The target was a Fur family nickel uptake regulator from Actinokineospora.

Target sequence: MDTAHSLEDRRAHLRATLHERGMRMTPQRQLVLDALLVLEHATPEQVCAHVQRATPTVNITTIYRTLELLEGLALVRHTHLGHGAPTYSVHEHQHVHLVCHRCGHVVESPKAVMDQLCGTLRATHGFELDASHLALSGTCQTCSQETP

Starting binder sequence: YEEQFRELEMDPEEFRNLYRRQVREHYERGGSEREFERMLERNARIFGMTLEEFRQLVRAAREAARRQ

This is the structural model for those sequences.
Amino acid sequence: MDTAHSLEDRRAHLRATLHERGMRMTPQRQLVLDALLVLEHATPEQVCAHVQRATPTVNITTIYRTLELLEGLALVRHTHLGHGAPTYSVHEHQHVHLVCHRCGHVVESPKAVMDQLCGTLRATHGFELDASHLALSGTCQTCSQETP
Amino acid sequence: YEEQFRELEMDPEEFRNLYRRQVREHYERGGSEREFERMLERNARIFGMTLEEFRQLVRAAREAARRQ
Repeated sequence: MDTAHSLEDRRAHLRATLHERGMRMTPQRQLVLDALLVLEHATPEQVCAHVQRATPTVNITTIYRTLELLEGLALVRHTHLGHGAPTYSVHEHQHVHLVCHRCGHVVESPKAVMDQLCGTLRATHGFELDASHLALSGTCQTCSQETP
Repeated sequence: YEEQFRELEMDPEEFRNLYRRQVREHYERGGSEREFERMLERNARIFGMTLEEFRQLVRAAREAARRQ
């Protein structure tokens, strides 16, 4: 296996998380989560199209509600990576989004880059920074090298 | 209410566990009444019902659990 995880391993982890929260891994919930594992970042429309390959009768409204349910259980999250519709992903990745205000390019940086900041805020203010809900604005290397 | 549960593959026991957990977590983090109201509004939207209908559902589910 060239990848670090198989789809089955990731699915088993999600099932265990649902069970810990008193929820079953139903066919519809599994199809939505599988779509996100494959697509990594997807709009509800993209999820719906993927799910409909296996279950053609599922509609977009059901997909929206299922995503919101799973987000409330902290198994998925949504982000606004630009001006388009929000995208959803499985809540396994701990990344901070760096957004260039000049060109709109988004860089995903490991959350660990925030560790010193989080530690400083906790030590000096008793403040628990929620870095998983942050997007940091700045200027990317390409834009910074260009003459203004 | 049975149609809304069926659409989300939710059974009454799952609903009670989900709601009880959300309430517990809200108070454990010291959440405000305003934040609690927003939680109820979000859940109502998920189940495709009005806030009033959702409040009635919660009351009925709580009463059923007390009789057991």

All structures and changes in binding described here were computed, not measured.

The binder change E9G was predicted to destabilize the complex severely, and the starting design remained the current lead. E9, in the loop after helix 1, had hydrogen-bonded to target T26 and the Q28 backbone and packed against both, while its own backbone bonded to R24 and R29. The variant could not be placed reliably, probably because glycine removed the anchoring side chain and loosened the loop.

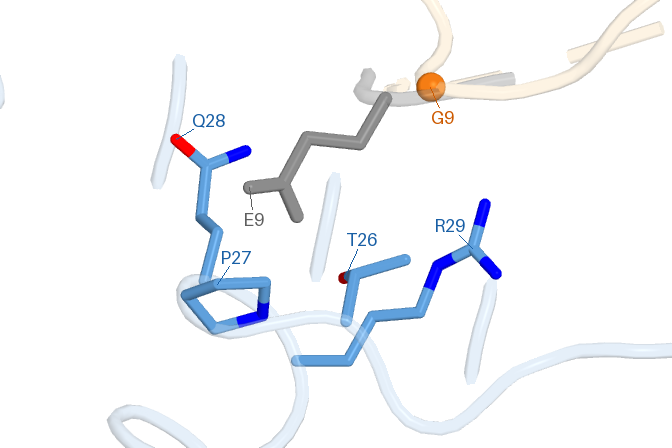
E9G overlaid on the earlier pose near target T26, Q28 and R29, with the old side chain gray, the new one orange and target residues blue. In every panel, a dashed line is a polar contact in that particular model; only those that persist from model to model count as bonds in the text.

R21Y, in binder helix 2, was predicted to bind better and became the current lead. The arginine had lain against the target's own R21, pairing two positive charges. Tyrosine kept that packing and also reached target L73, so it plausibly relieved repulsion while covering a hydrophobic side chain.

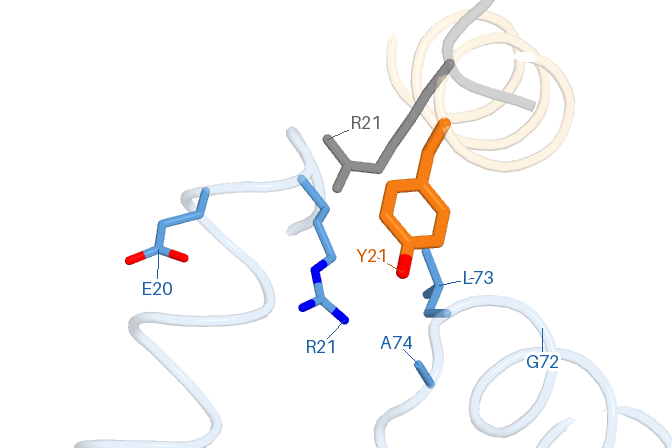
R21Y beside target R21 and L73.

Y21Q + I46W ranked far worse and was dropped. Glutamine removed the ring lying against target R21 and L73, while tryptophan added bulk in helix 3, where I46 had rested on target E68 and L69. No dependable binding mode emerged, and either change could have been responsible.

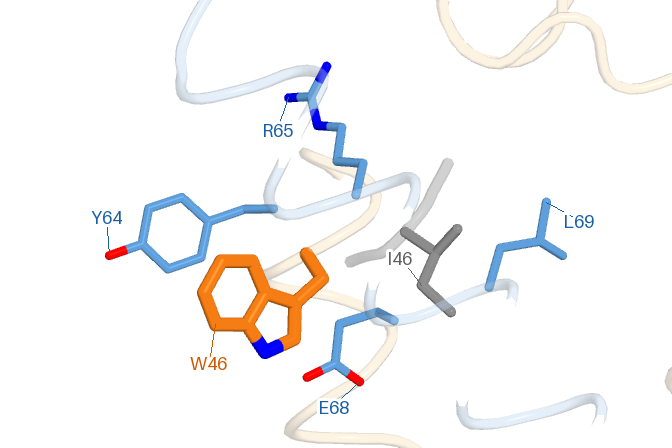
I46W near target R65, E68 and L69.

M10S + E14I + R45K was predicted to be strongly deleterious and was discarded. The loop residue M10 had packed against target M23 and L69, and E14 in helix 2 had formed salt bridges with target R24 and R29. R45 in helix 3 only grazed target R65. Losing both hydrophobic packing and charge pairing may explain the uncertain docking.

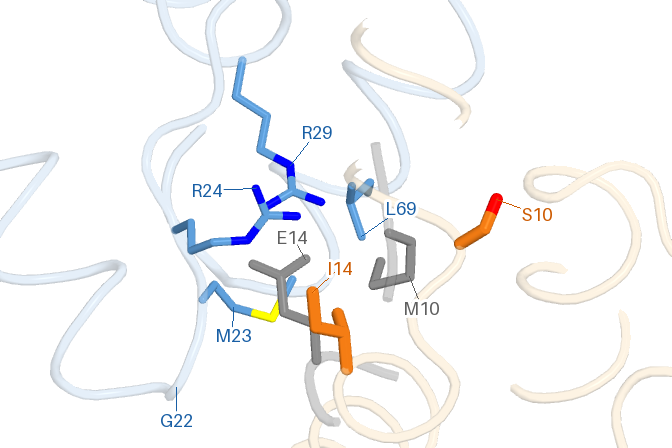
M10S and E14I overlaid on the earlier pose near target M23, R24, R29 and L69.

L8K + M10F was predicted to bind far worse, leaving the current lead in place. L8 in helix 1 had leaned on target R65, so lysine brought a positive charge toward an arginine. Phenylalanine may also have fitted target M23 and L69 less readily than flexible methionine, but the modelled complex was too uncertain to tell.

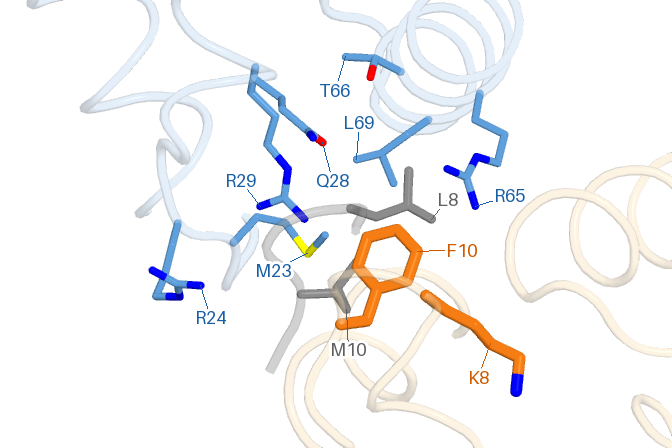
L8K and M10F near target M23, R65 and L69.

E7L + E14F also ranked far worse and was not kept. E7 in helix 1 had formed a salt bridge with target R65 and a hydrogen bond with T62, while E14 paired with target R24 and R29. Hydrophobic replacements could supply none of these bonds, a likely reason that no clear pose was found.

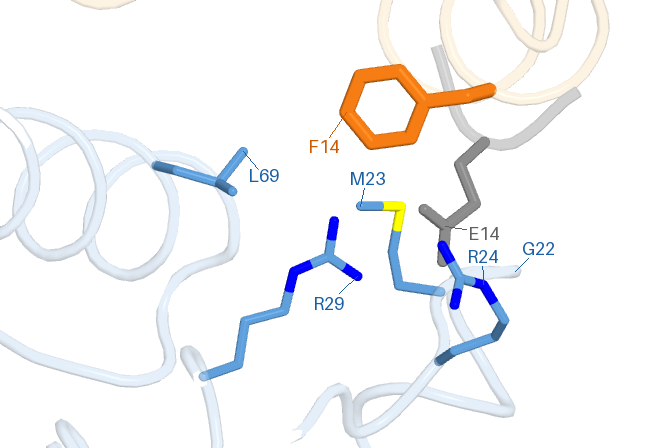
E14F overlaid on the earlier pose near target M23, R24 and R29.

L18I, in helix 2, was predicted to destabilize the complex and was set aside. Leucine had touched target L69 and L73. Isoleucine kept L73 but traded L69 for M23, and binder M10 lost its own contact with M23. Branching closer to the backbone apparently suited this hydrophobic patch less well.

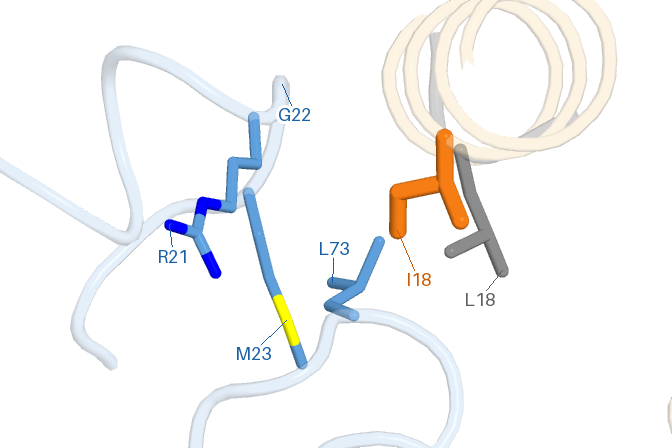
L18I near target M23 and L73, with the old binder overlaid on the new pose.

E14Q + Y21W + R45D was predicted to bind much worse and was dropped. Glutamine removed the charge facing target R24 and R29, tryptophan enlarged the ring at target R21 and L73, and aspartate reversed a charge on the fringe of target R65. The variant had no reliable placement, and the three effects could not be separated.

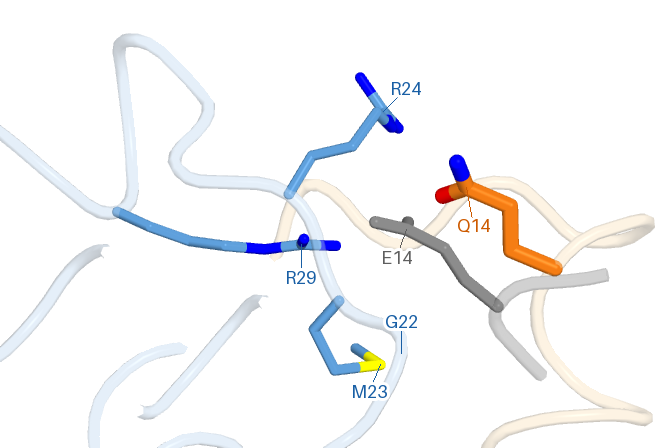
E14Q overlaid on the earlier pose near target R24 and R29.

R45Y + L51V was predicted to stabilize the complex and became the current lead. Where arginine had only brushed target R65, Y45 packed against R65 and E68 and hydrogen-bonded to R65 through its backbone. Binder R42 also gained a salt bridge with E68. Position 51, in helix 4, made no lasting target contact before or after. The new contacts offered a plausible explanation, although neither change was tested alone.

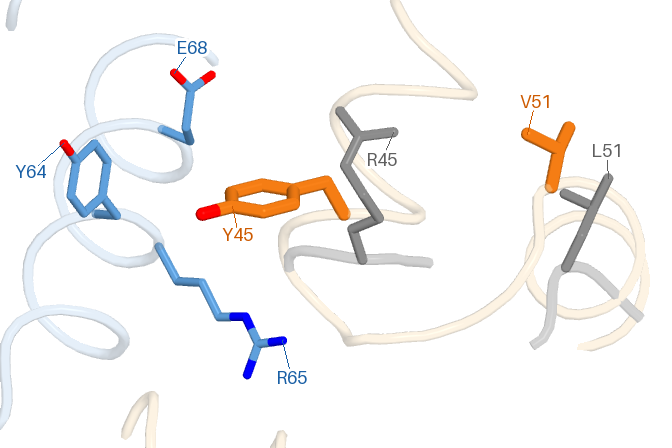
R45Y and L51V, with target Y64, R65 and E68.

L8F + R42H was predicted to be strongly deleterious and was not carried forward. Phenylalanine put a larger, stiffer group where L8 had met target R65, and histidine, usually uncharged, replaced the helix 3 arginine paired with target E68. With the pose unresolved, crowding and loss of charge were both possible causes.

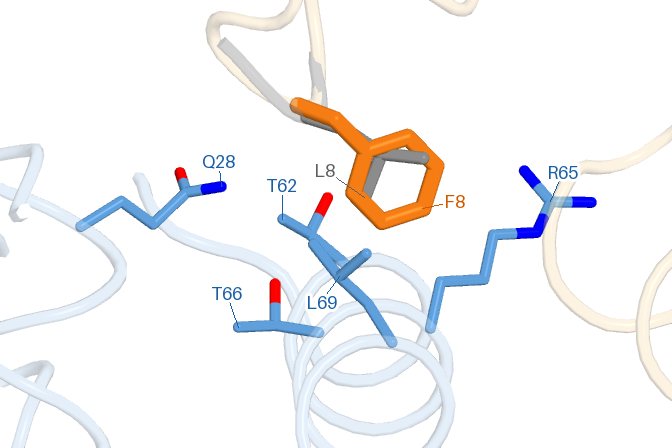
L8F overlaid on the earlier pose near target T62, R65 and L69.

L8V + L18E + Q22M ranked far below the current lead and was discarded. Valine shortened the side chain against target R65, glutamate put a charge into the patch of target M23, L69 and L73, and methionine replaced a helix 2 glutamine resting on target G72. Burying a charge would be costly, but the docking was too uncertain to confirm that cause.

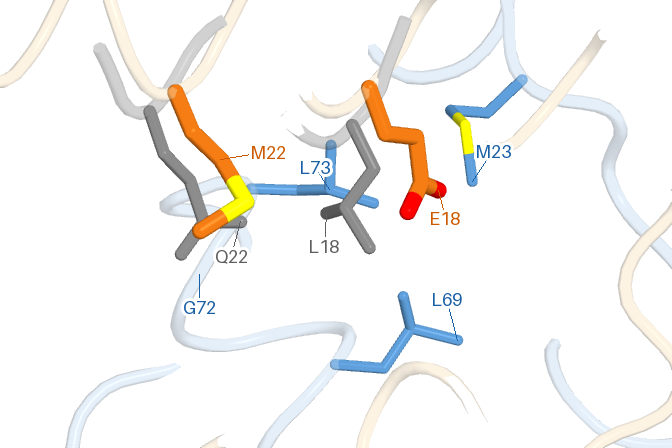
L18E and Q22M overlaid on the earlier pose near target M23, L69, G72 and L73.

Y45I was predicted to be neutral, and tyrosine was retained. Isoleucine only skimmed target R65, giving up the packing on R65 and E68 and the backbone hydrogen bond. Those contacts therefore seemed dispensable, and the earlier gain may have owed more to removing arginine, or to L51V, than to the ring itself.

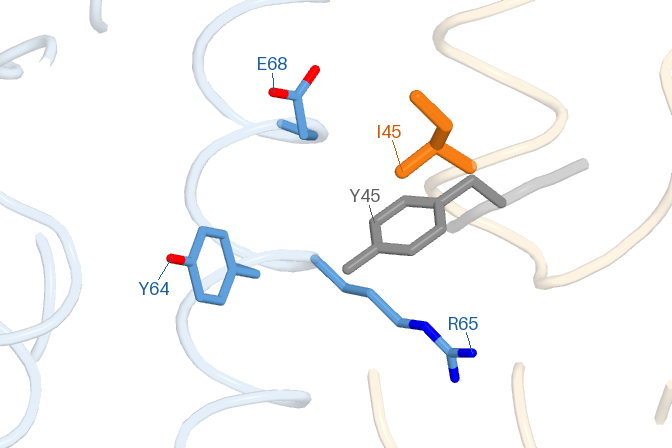
Y45I near target R65 and E68.

L18F was predicted to bind better and became the current lead. Phenylalanine touched the same target residues as leucine had in the preceding lead, M23, L69 and L73, and its broader surface may have filled the patch more fully. The gain came despite the loss of a salt bridge between binder D11 and target R24.

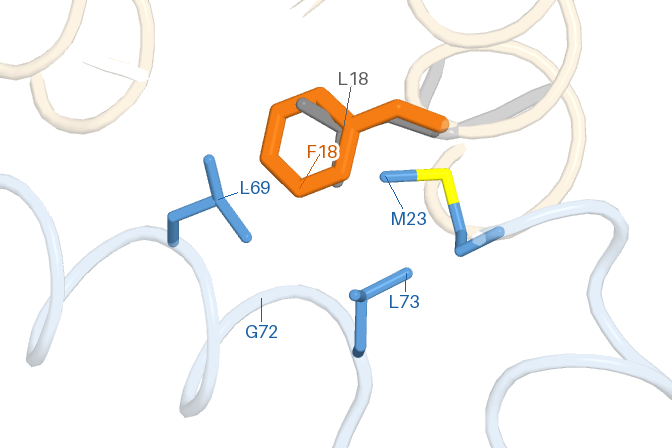
L18F among target M23, L69, G72 and L73.

Y21R ranked far worse, so tyrosine stayed. Arginine gave up the packing on target L73 and a hydrogen bond to target R21, and restored the like-charge pairing. Binder F18 also lost contact with target M23, and Q22 with G72, suggesting that tyrosine helped seat helix 2. D11 regained its salt bridge with target R24, which evidently did not compensate.

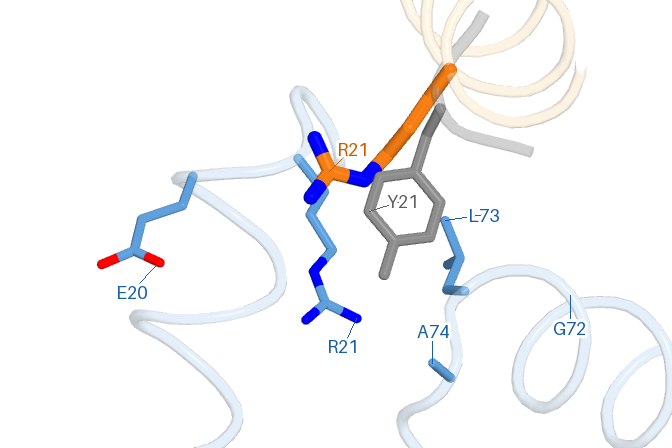
Y21R beside target R21 and L73.

D11S + G48R + A61W was predicted to be beneficial and became the current lead. Loop position 11 only grazed target R24 with either residue, and position 61 in helix 4 had no persistent target contact. R48, in the loop after helix 3, packed against target R65, which glycine had hardly reached, but placed like charges together. The backbone hydrogen bond to R65 shifted from binder Y45 to I46. These contacts did not clearly explain the gain or single out one change.

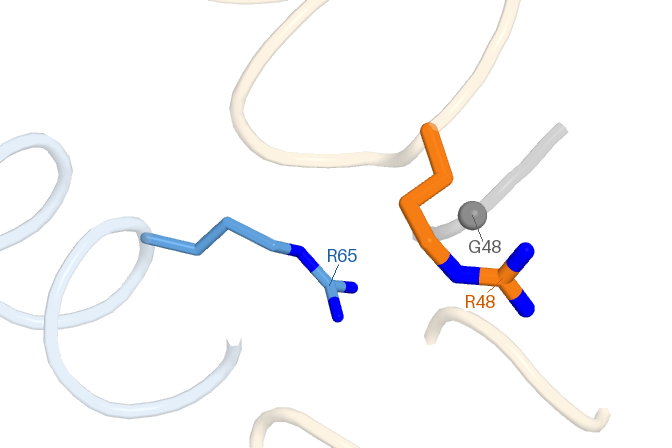
G48R beside target R65.

R42H ranked about the same, and arginine was kept. Histidine still packed against target E68 and replaced the salt bridge with a hydrogen bond, apparently an adequate substitute. This pointed to L8F as the likelier problem in L8F + R42H, although the surrounding sequence had since changed.

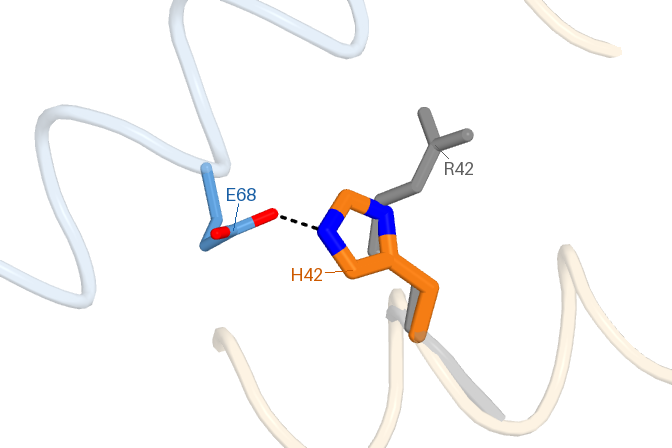
R42H beside target E68, with the old binder overlaid on the new pose.

The best design carried D11S + L18F + R21Y + R45Y + G48R + L51V + A61W. It was predicted to bind far better than the starting design, with a confidently modelled interface.

Final binder sequence: YEEQFRELEMSPEEFRNFYRYQVREHYERGGSEREFERMLERNAYIFRMTVEEFRQLVRAWREAARRQ

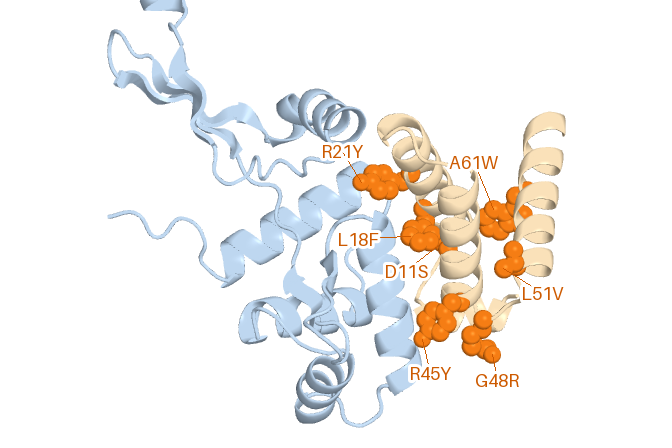
The final complex, with the target pale blue, the binder pale orange and side chains that differ from the start as orange spheres.

Overall, the predictions favored acidic binder residues along the target's arginine-rich surface: E9 at T26 and Q28, E14 at R24 and R29, and E7 at R65. They also favored keeping L8 against target R65, and M10 and I46 against L69. Of these, only E9 was tested alone, so the case for the others rested on contacts and combined changes.

The clearest predicted gains came from aromatic residues in helix 2, with F18 on the hydrophobic patch of target M23, L69 and L73, and Y21 across target R21 and L73. Helix 3 was more tolerant, accepting arginine or histidine at 42 and tyrosine or isoleucine at 45. The predictions argued against glycine at 9, isoleucine at 18 and arginine at 21, and more tentatively against removing the charge at 14 or burying one at 18.